The target was a CoA-binding domain-containing protein.

Target sequence: MEKQIKEILSSTKTIAIVGASSNQAKDSFKVMRYLQNSGYKIIPINPFNPGARILDETVCSDLQEVKLRIDLVNVFRPSNETPVIAEQAAKIGTEALWLQLGITNSEARKIAETANIEFIENKCTMQEHKKIFKK

Starting antibody Fv, numbered sequentially along its heavy (H:) and light (L:) chains: VH: EVQLVESGGGLVQPGGSLRLSCAASGFTLDYGPFHWVRQAPGKGLEWVASIRTLSGRTSYADSVKGRFTISADTSKNTAYLQMNSLRAEDTAVYYCAREVRVYDDSTDGTALIAYWGQGTLVTVSS VL: DIQMTQSPSSLSASVGDRVTITCRASQSYVWSVAWYQQKPGKAPKLLIYSTSNLASGVPSRFSGSRSGTDFTLTISSLQPEDFATYYCQQDFSDPLTFGQGTKVEIK

Predicted complex (target, then binder):
Amino acid sequence: MEKQIKEILSSTKTIAIVGASSNQAKDSFKVMRYLQNSGYKIIPINPFNPGARILDETVCSDLQEVKLRIDLVNVFRPSNETPVIAEQAAKIGTEALWLQLGITNSEARKIAETANIEFIENKCTMQEHKKIFKK
Amino acid sequence: EVQLVESGGGLVQPGGSLRLSCAASGFTLDYGPFHWVRQAPGKGLEWVASIRTLSGRTSYADSVKGRFTISADTSKNTAYLQMNSLRAEDTAVYYCAREVRVYDDSTDGTALIAYWGQGTLVTVSS
Amino acid sequence: DIQMTQSPSSLSASVGDRVTITCRASQSYVWSVAWYQQKPGKAPKLLIYSTSNLASGVPSRFSGSRSGTDFTLTISSLQPEDFATYYCQQDFSDPLTFGQGTKVEIK
Repeated sequence: MEKQIKEILSSTKTIAIVGASSNQAKDSFKVMRYLQNSGYKIIPINPFNPGARILDETVCSDLQEVKLRIDLVNVFRPSNETPVIAEQAAKIGTEALWLQLGITNSEARKIAETANIEFIENKCTMQEHKKIFKK
Repeated sequence: EVQLVESGGGLVQPGGSLRLSCAASGFTLDYGPFHWVRQAPGKGLEWVASIRTLSGRTSYADSVKGRFTISADTSKNTAYLQMNSLRAEDTAVYYCAREVRVYDDSTDGTALIAYWGQGTLVTVSS
Repeated sequence: DIQMTQSPSSLSASVGDRVTITCRASQSYVWSVAWYQQKPGKAPKLLIYSTSNLASGVPSRFSGSRSGTDFTLTISSLQPEDFATYYCQQDFSDPLTFGQGTKVEIK
């Protein structure tokens, strides 16, 4: 687990944030800002504000419309929505699917594992990044 | 010390085959993408193929699709390029490259470091 | 596929000059590029990642920026060791692509 997380965060360039928000009080915004400041390319995904800007990045409506290679899909959506997101991740061919702290789903795990996608759940990308890189 | 070493280059006839290796040493990770990039004499850099060793996903330049196959052995931290149906225009120095994210003391943050080997020459000539 | 078009293809400049190399992406969704320096007989060396971040050990006279689909490498005060060919690269969409290169010669 710790080695898997280190390898994912060390080899990732682009991160899609599913459930991205422009609200600075939201965890998704705080995590996006942290990851962007840490050198990752952030792709905000939000179906309600396509074309808007969050942290100088253009918001995409869903994963399938992203033209860039996505190395990590980081999910800030309710657990019951995550199997659909896992299917989308499998279709685009991402390296890892990461469900944020408090988000778990056994069907999403099965979809990711069947598609040979590394799977993390119930962990915060920002917190794990700090543990590995900020000493 | 982190090091990438290419091997397997040489002289080969058109239509022939050759297998290149890229051995990585000194990395602290068992995973990470490998890339093959080539440079024909007097020409610029051309990406050839990549493998993402976590997933096993591969990608290829159109000029080599169907003829070249990239693979990896993660237990040996080594990538391979199988080159079949070689043509004169495949003559180039072939570089292996790998990118990893590491802590950067100079900025107290993280940086993406690209490591390159010194290259191996492939000459396709009758 | 994404094409990266560099300009100029070559230039000559004196020590101390400000040098600017431009790389234009064929697609507006290219958000970031890397810049490489290559000296004759040597492997490429990473200078700049993610458009503007200096790689470890790269002198501060190098900088990178973006305006729309135009990405720029700037050398604020050219030094003799900067004689080289420079390449931009996008690596966010397959196939990965390099610009055709810009040869910088010292007058």

All structures and binding outcomes here were computed rather than measured.

Relative to the starting baseline, the first step, H:P33T/H:R57Q, greatly weakened the predicted association. H:P33 had made no lasting contact, whereas H:R57 in CDR-H2 had hydrogen-bonded to the target backbone at G93, T94 and A115 (target residues carry no prefix). The variant could not be placed reliably. The shorter, neutral glutamine was a plausible cause, although neither mutation was tested alone.

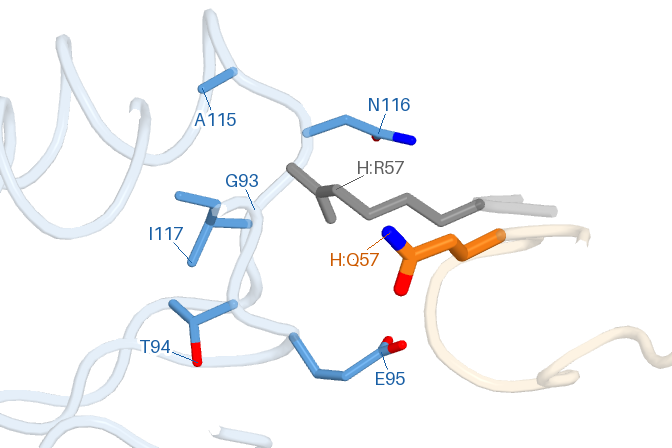
H:R57Q beside target G93, T94, E95 and A115, with the old side chain gray, the new one orange and target residues blue. Dashes in these pictures mark polar contacts in a single prediction; only those that persist from model to model count as bonds in the text.

For H:D30R/H:P33F, both in CDR-H1, the computed verdict on binding was unfavorable. Neither original residue had engaged the target steadily. H:R30 only grazed E7 and H:F33 lay against R69, while H:R57 lost its hydrogen bond to G93. The added bulk may have disturbed the neighboring loop, and the baseline stayed.

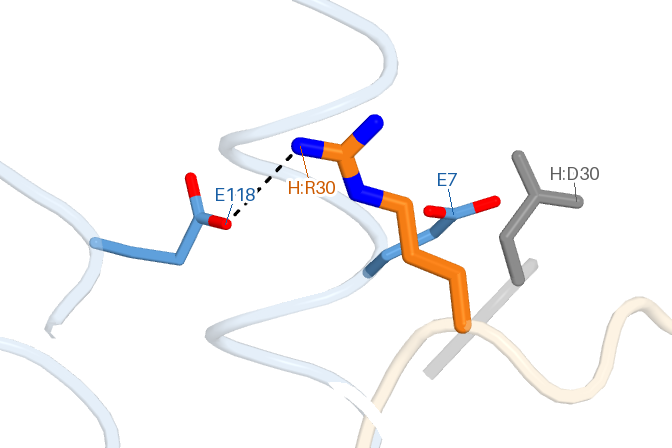
H:D30R near target E7 and E118, with the old binder superimposed on the new pose.

Next came L:F92L in CDR-L3, which tended to improve predicted binding. Leucine kept the main-chain hydrogen bond to R69 and added packing against L68. A branched aliphatic side chain apparently fitted beside that target leucine better than the flat ring had. This became the baseline.

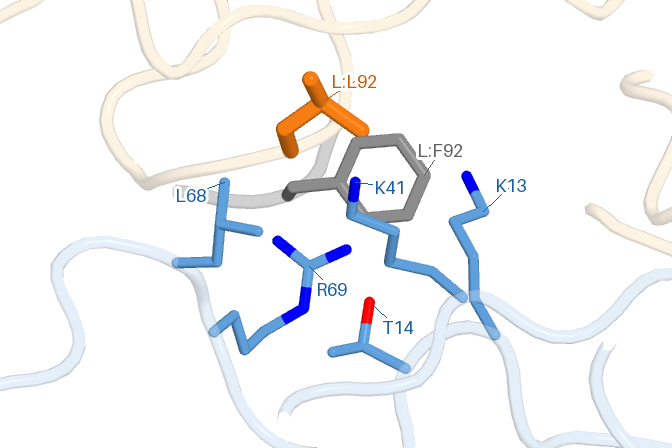
L:F92L among target K13, K41, L68 and R69.

H:D104S/L:D91N seemed to hurt modelled binding and was dropped. Position H:104 in CDR-H3 had no persistent contact in either form. L:N91 kept a backbone hydrogen bond to R69 and added one to K13, but lacked the aspartate's salt bridges to both. Hydrogen bonds from the H:S55 backbone to E95 and from H:R101 to S10 also disappeared. Losing the charge may have mattered in this background, but the step did not isolate it.

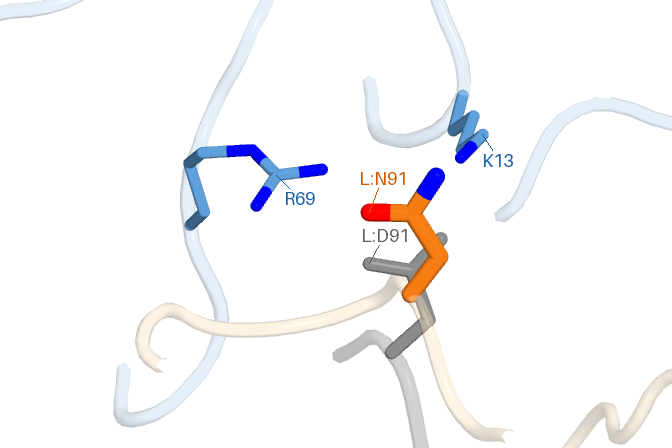
L:D91N with target K13 and R69.

The predicted effect of H:R52V/H:L112F on binding was strongly unfavorable. H:R52 in CDR-H2 had rested against E95 and R69, despite sharing the latter's charge, and H:L112 in CDR-H3 had lain against K13. No dependable pose emerged to distinguish lost packing at one site from crowding at the other, and neither mutation was kept.

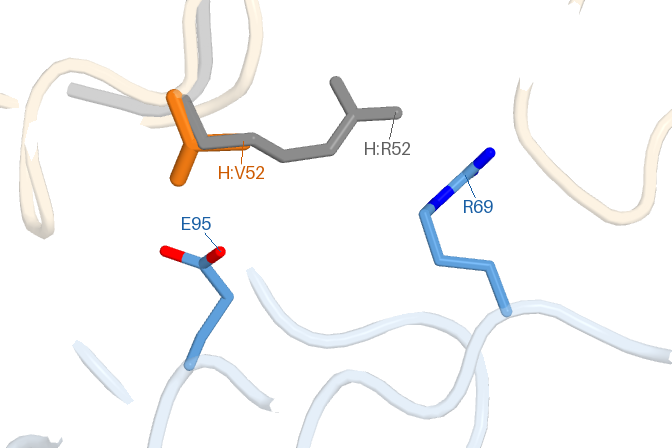
H:R52V near target R69 and E95, with the variant superimposed on the earlier pose.

With H:R57V/H:R101V/L:W31V, expected affinity fell far below the baseline. H:R57 had combined its backbone bonds with a salt bridge to E95, H:R101 in CDR-H3 had bonded to the backbone of L9, S10 and T12, and L:W31 in CDR-L1 had leaned on K41. Valine offers neither arginine's hydrogen-bond donors nor tryptophan's broad face, but the complex was too uncertain to show which loss mattered most.

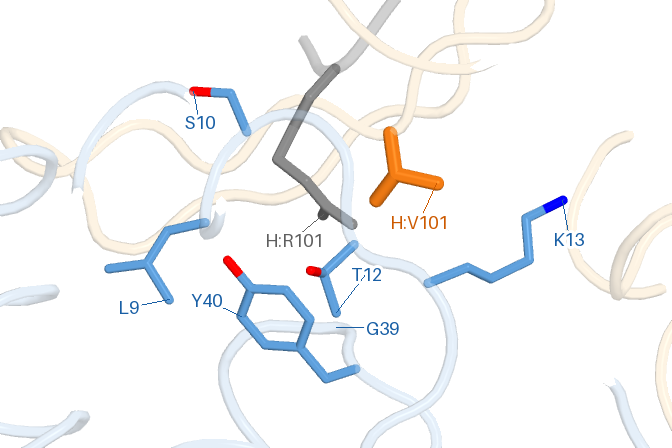
H:R101V near target L9, S10, T12 and Y40, with the variant overlaid on the earlier pose.

Compared with the baseline, H:R57A alone weakened the predicted association. Alanine merely brushed E95, giving up the salt bridge and the bonds to G93, T94 and A115. H:S55, H:R101 and H:T110 also lost hydrogen bonds, and a new salt bridge from H:R52 to D71 evidently did not compensate. This suggested that the patch suited a long, positively charged donor, and arginine stayed.

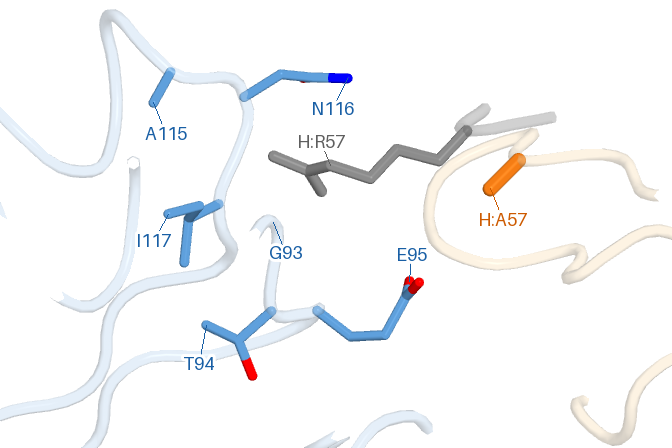
H:R57A beside target G93, T94, E95 and A115.

On H:Y31R/H:E99F/L:D91T, the modelled binding verdict was heavily unfavorable. H:Y31 in CDR-H1 had touched K3 and hydrogen-bonded to E7. H:E99 in CDR-H3 and L:D91 had both formed salt bridges with K13, the latter also with R69. Removing both acids beside that lysine could have been costly, though the discarded variant gave no trustworthy structure in which to check.

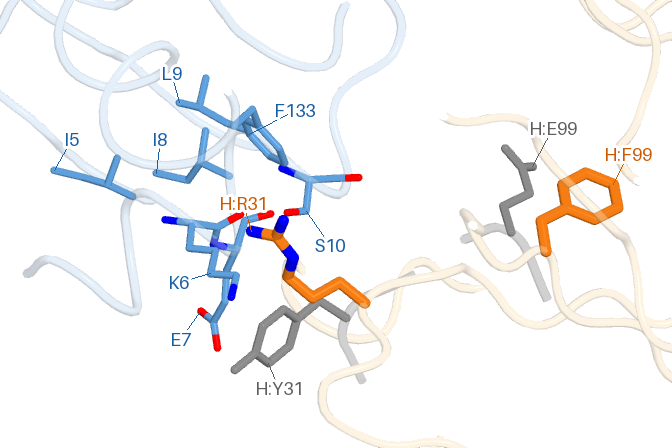
H:Y31R/H:E99F with target K6, E7, S10 and F133, the variant placed on the earlier pose.

The following step, H:R57G/H:R101K, tended to worsen predicted binding severely and left the pose unresolved. Glycine removed the side chain that had reached G93 through E95. Lysine preserved the charge at H:101, but not the branched guanidinium suited to bridging the backbone at L9, S10 and T12. Either change might have contributed, and the baseline was retained.

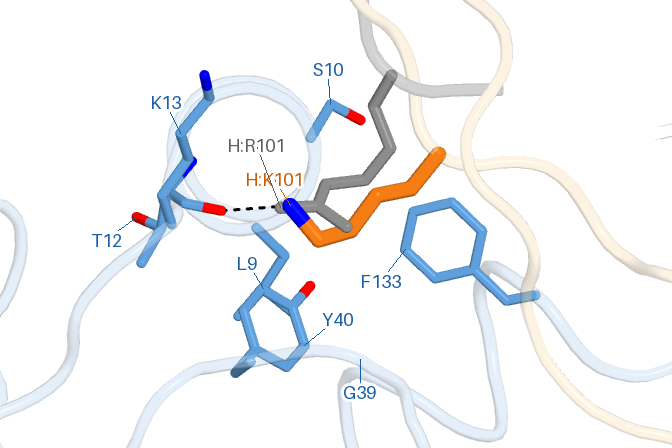
H:R101K near target L9, S10, T12 and Y40.

H:L29N/H:L112T seemed to help computed binding, and both were carried forward. In CDR-H1, packing against K6 dwindled to a glancing touch, while H:T112 let go of K13. That lysine lost its salt bridge to H:E99 but gained hydrogen bonds with H:T110 and the H:A111 backbone. H:R101 traded its bonds to S10 and T12 for one to Y40. The benefit may thus have come from CDR-H3 resettling, although neither mutation could be credited alone.

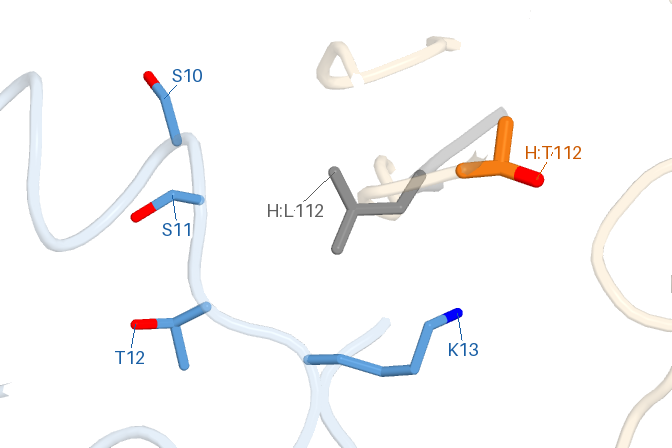
H:L112T alongside target S10 through K13.

The effect of H:Y103E in CDR-H3 was favorable for predicted binding, making it the new baseline. Tyrosine had packed against F133, whereas glutamate found no stable partner. H:Y31 also left K3, and H:R101 lost its hydrogen bonds to L9 and Y40. These changes were all losses, so the contacts did not explain the improvement.

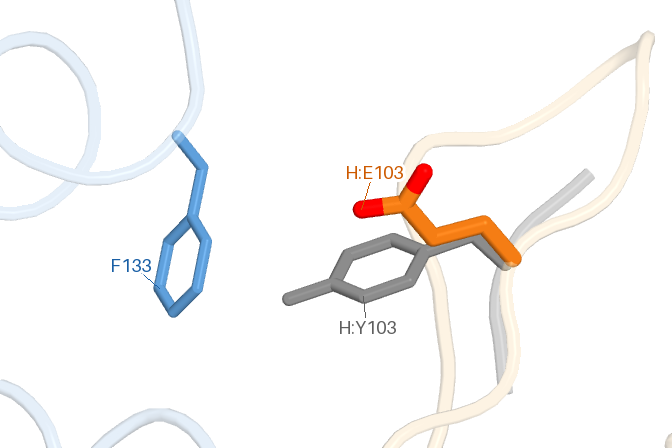
H:Y103E and target F133.

Expected affinity for H:P33Y/H:R57F/H:R101G declined steeply from the baseline. H:P33 had skimmed S11, and the tyrosine instead met R69. H:F57 lay against I92 and G93 without arginine's polar bonds, and H:G101 abandoned S10 and F133. The binder shifted, bringing H:Y31 to I8 and E118. The new aromatic packing apparently could not replace what the arginines had supplied.

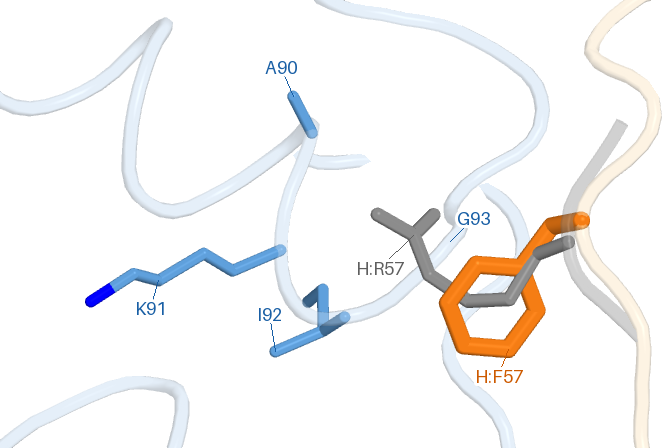
H:R57F near target I92 and G93, with the old binder overlaid on the new pose.

Against the baseline, H:T107S/H:T110H/L:D91N strengthened the modelled association, and all three were kept. In CDR-H3, H:107 still had no steady contact, while histidine at H:110 turned a faint touch on G39 into packing. L:N91 lost the salt bridge to K13 but stayed against it and added a hydrogen bond to R69, and H:E99 regained its bridge to K13. Since L:D91N had also appeared in an unfavorable pair, its effect probably depended on context or was outweighed by its companions.

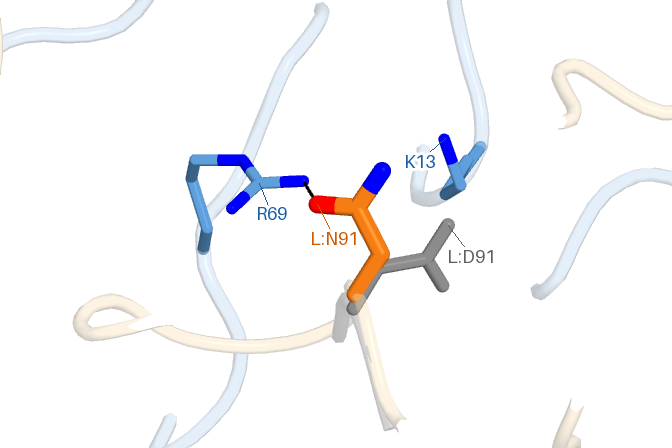
L:D91N beside target K13 and R69.

For H:S55D/H:G109T, the predicted binding verdict was very unfavorable, and no credible pose was found. H:S55 in CDR-H2 had hydrogen-bonded to E95, which an aspartate would be expected to repel. H:G109 in CDR-H3 had bonded main chain to main chain with S38, where a branched side chain might not fit. The two possibilities could not be separated, and the pair was set aside.

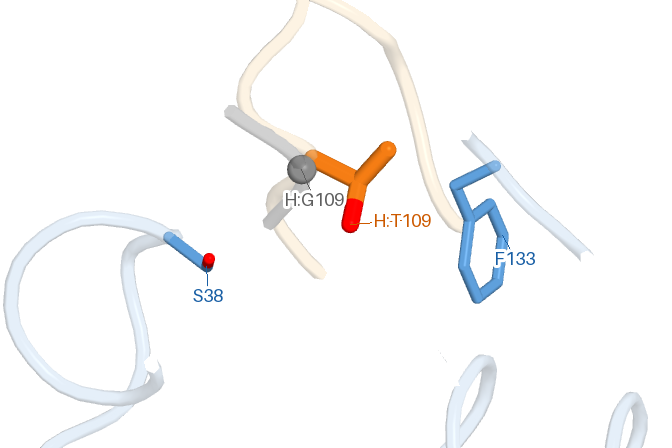
H:G109T near target S38 and F133.

Then came H:R57S, which tended to worsen computed binding and was not adopted. Serine still hydrogen-bonded to E95, but the salt bridge, the packing on G93 and the bonds to the G93 and T94 backbone were gone. As with alanine, the likely shortcomings were reach and charge.

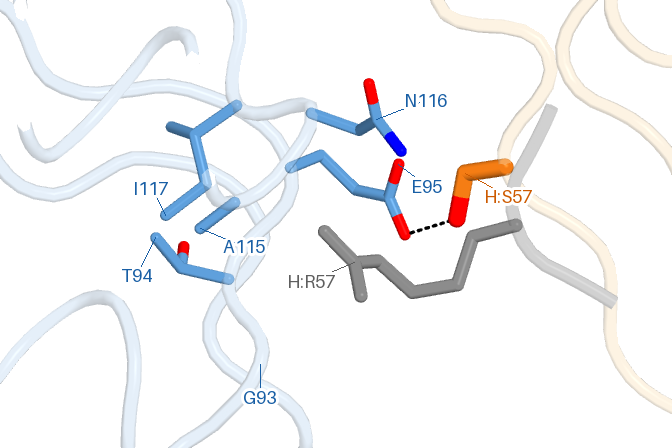
H:R57S with target G93, T94 and E95.

H:G109R seemed to hurt predicted binding badly, so glycine remained. Arginine reached F133, but the main-chain bond to S38 vanished, and L:L92 came away from L68. Together with the threonine variant, this suggested that the loop needed glycine's small size or backbone freedom to approach S38.

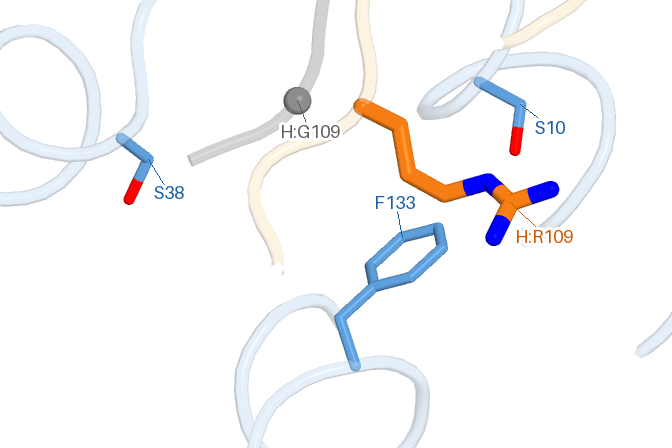
H:G109R among target S10, S38 and F133.

The modelled effect of L:Y29P in CDR-L1 was sharply unfavorable for binding. Tyrosine had covered K67 and L68, whereas proline reached only L68. Elsewhere, H:H110 moved from G39 to K13, H:A111 left S11, and H:R52 left R69 while gaining a salt bridge to E95. Both the missing aromatic surface and proline's constrained backbone may have contributed.

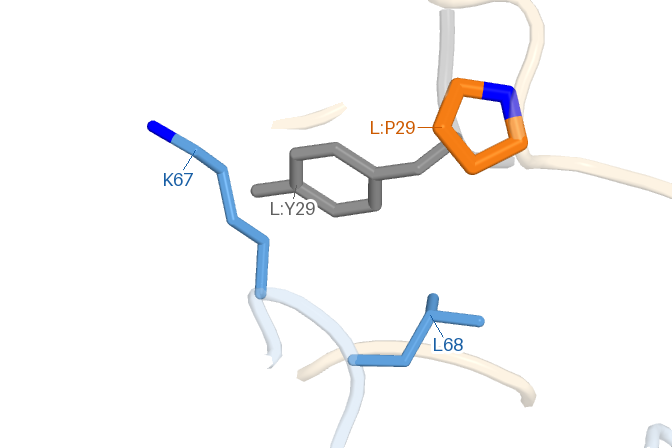
L:Y29P against target K67 and L68.

The best design therefore carried H:L29N/H:Y103E/H:T107S/H:T110H/H:L112T and L:D91N/L:F92L. It was predicted to bind far better than the start, with a confidently modelled interface.

Final sequence: VH: EVQLVESGGGLVQPGGSLRLSCAASGFTNDYGPFHWVRQAPGKGLEWVASIRTLSGRTSYADSVKGRFTISADTSKNTAYLQMNSLRAEDTAVYYCAREVRVEDDSSDGHATIAYWGQGTLVTVSS VL: DIQMTQSPSSLSASVGDRVTITCRASQSYVWSVAWYQQKPGKAPKLLIYSTSNLASGVPSRFSGSRSGTDFTLTISSLQPEDFATYYCQQNLSDPLTFGQGTKVEIK

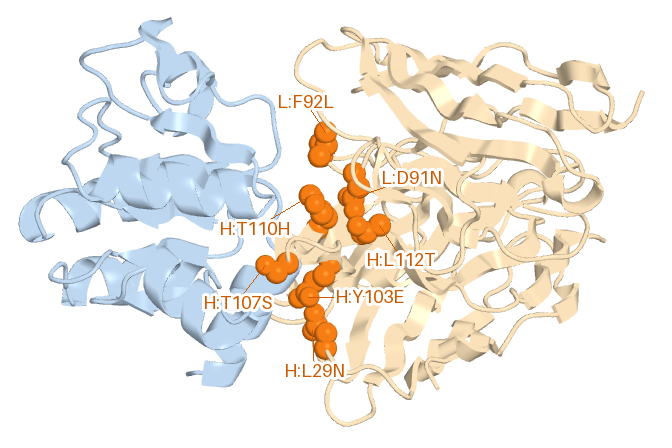
The whole final complex, with the target pale blue, the binder pale orange and side chains that differ from the start as orange spheres.

For this target, the predictions most clearly favored features tested by single mutations. These were arginine at H:57, long enough to reach E95 and the backbone at G93 and T94; glycine at H:109 against S38; tyrosine over proline at L:29 across K67 and L68; and leucine over phenylalanine at L:92 beside L68. Glutamate was also preferred to tyrosine at H:103, for no evident structural reason.

The evidence from combined mutations was less direct. It favored polar partners around K13 and R69, supplied in the end by H:E99, the H:A111 backbone, L:N91 and the untested L:D94. It also supported keeping arginines at H:52 and H:101, tyrosine at H:31 by E7 and serine at H:55 by E95, along with histidine at H:110 and threonine at H:112. The predictions argued against shortening H:57, adding bulk at H:109 or putting proline at L:29, and more tentatively against placing an acid next to E95 or exchanging the interface's charged residues for hydrophobic ones.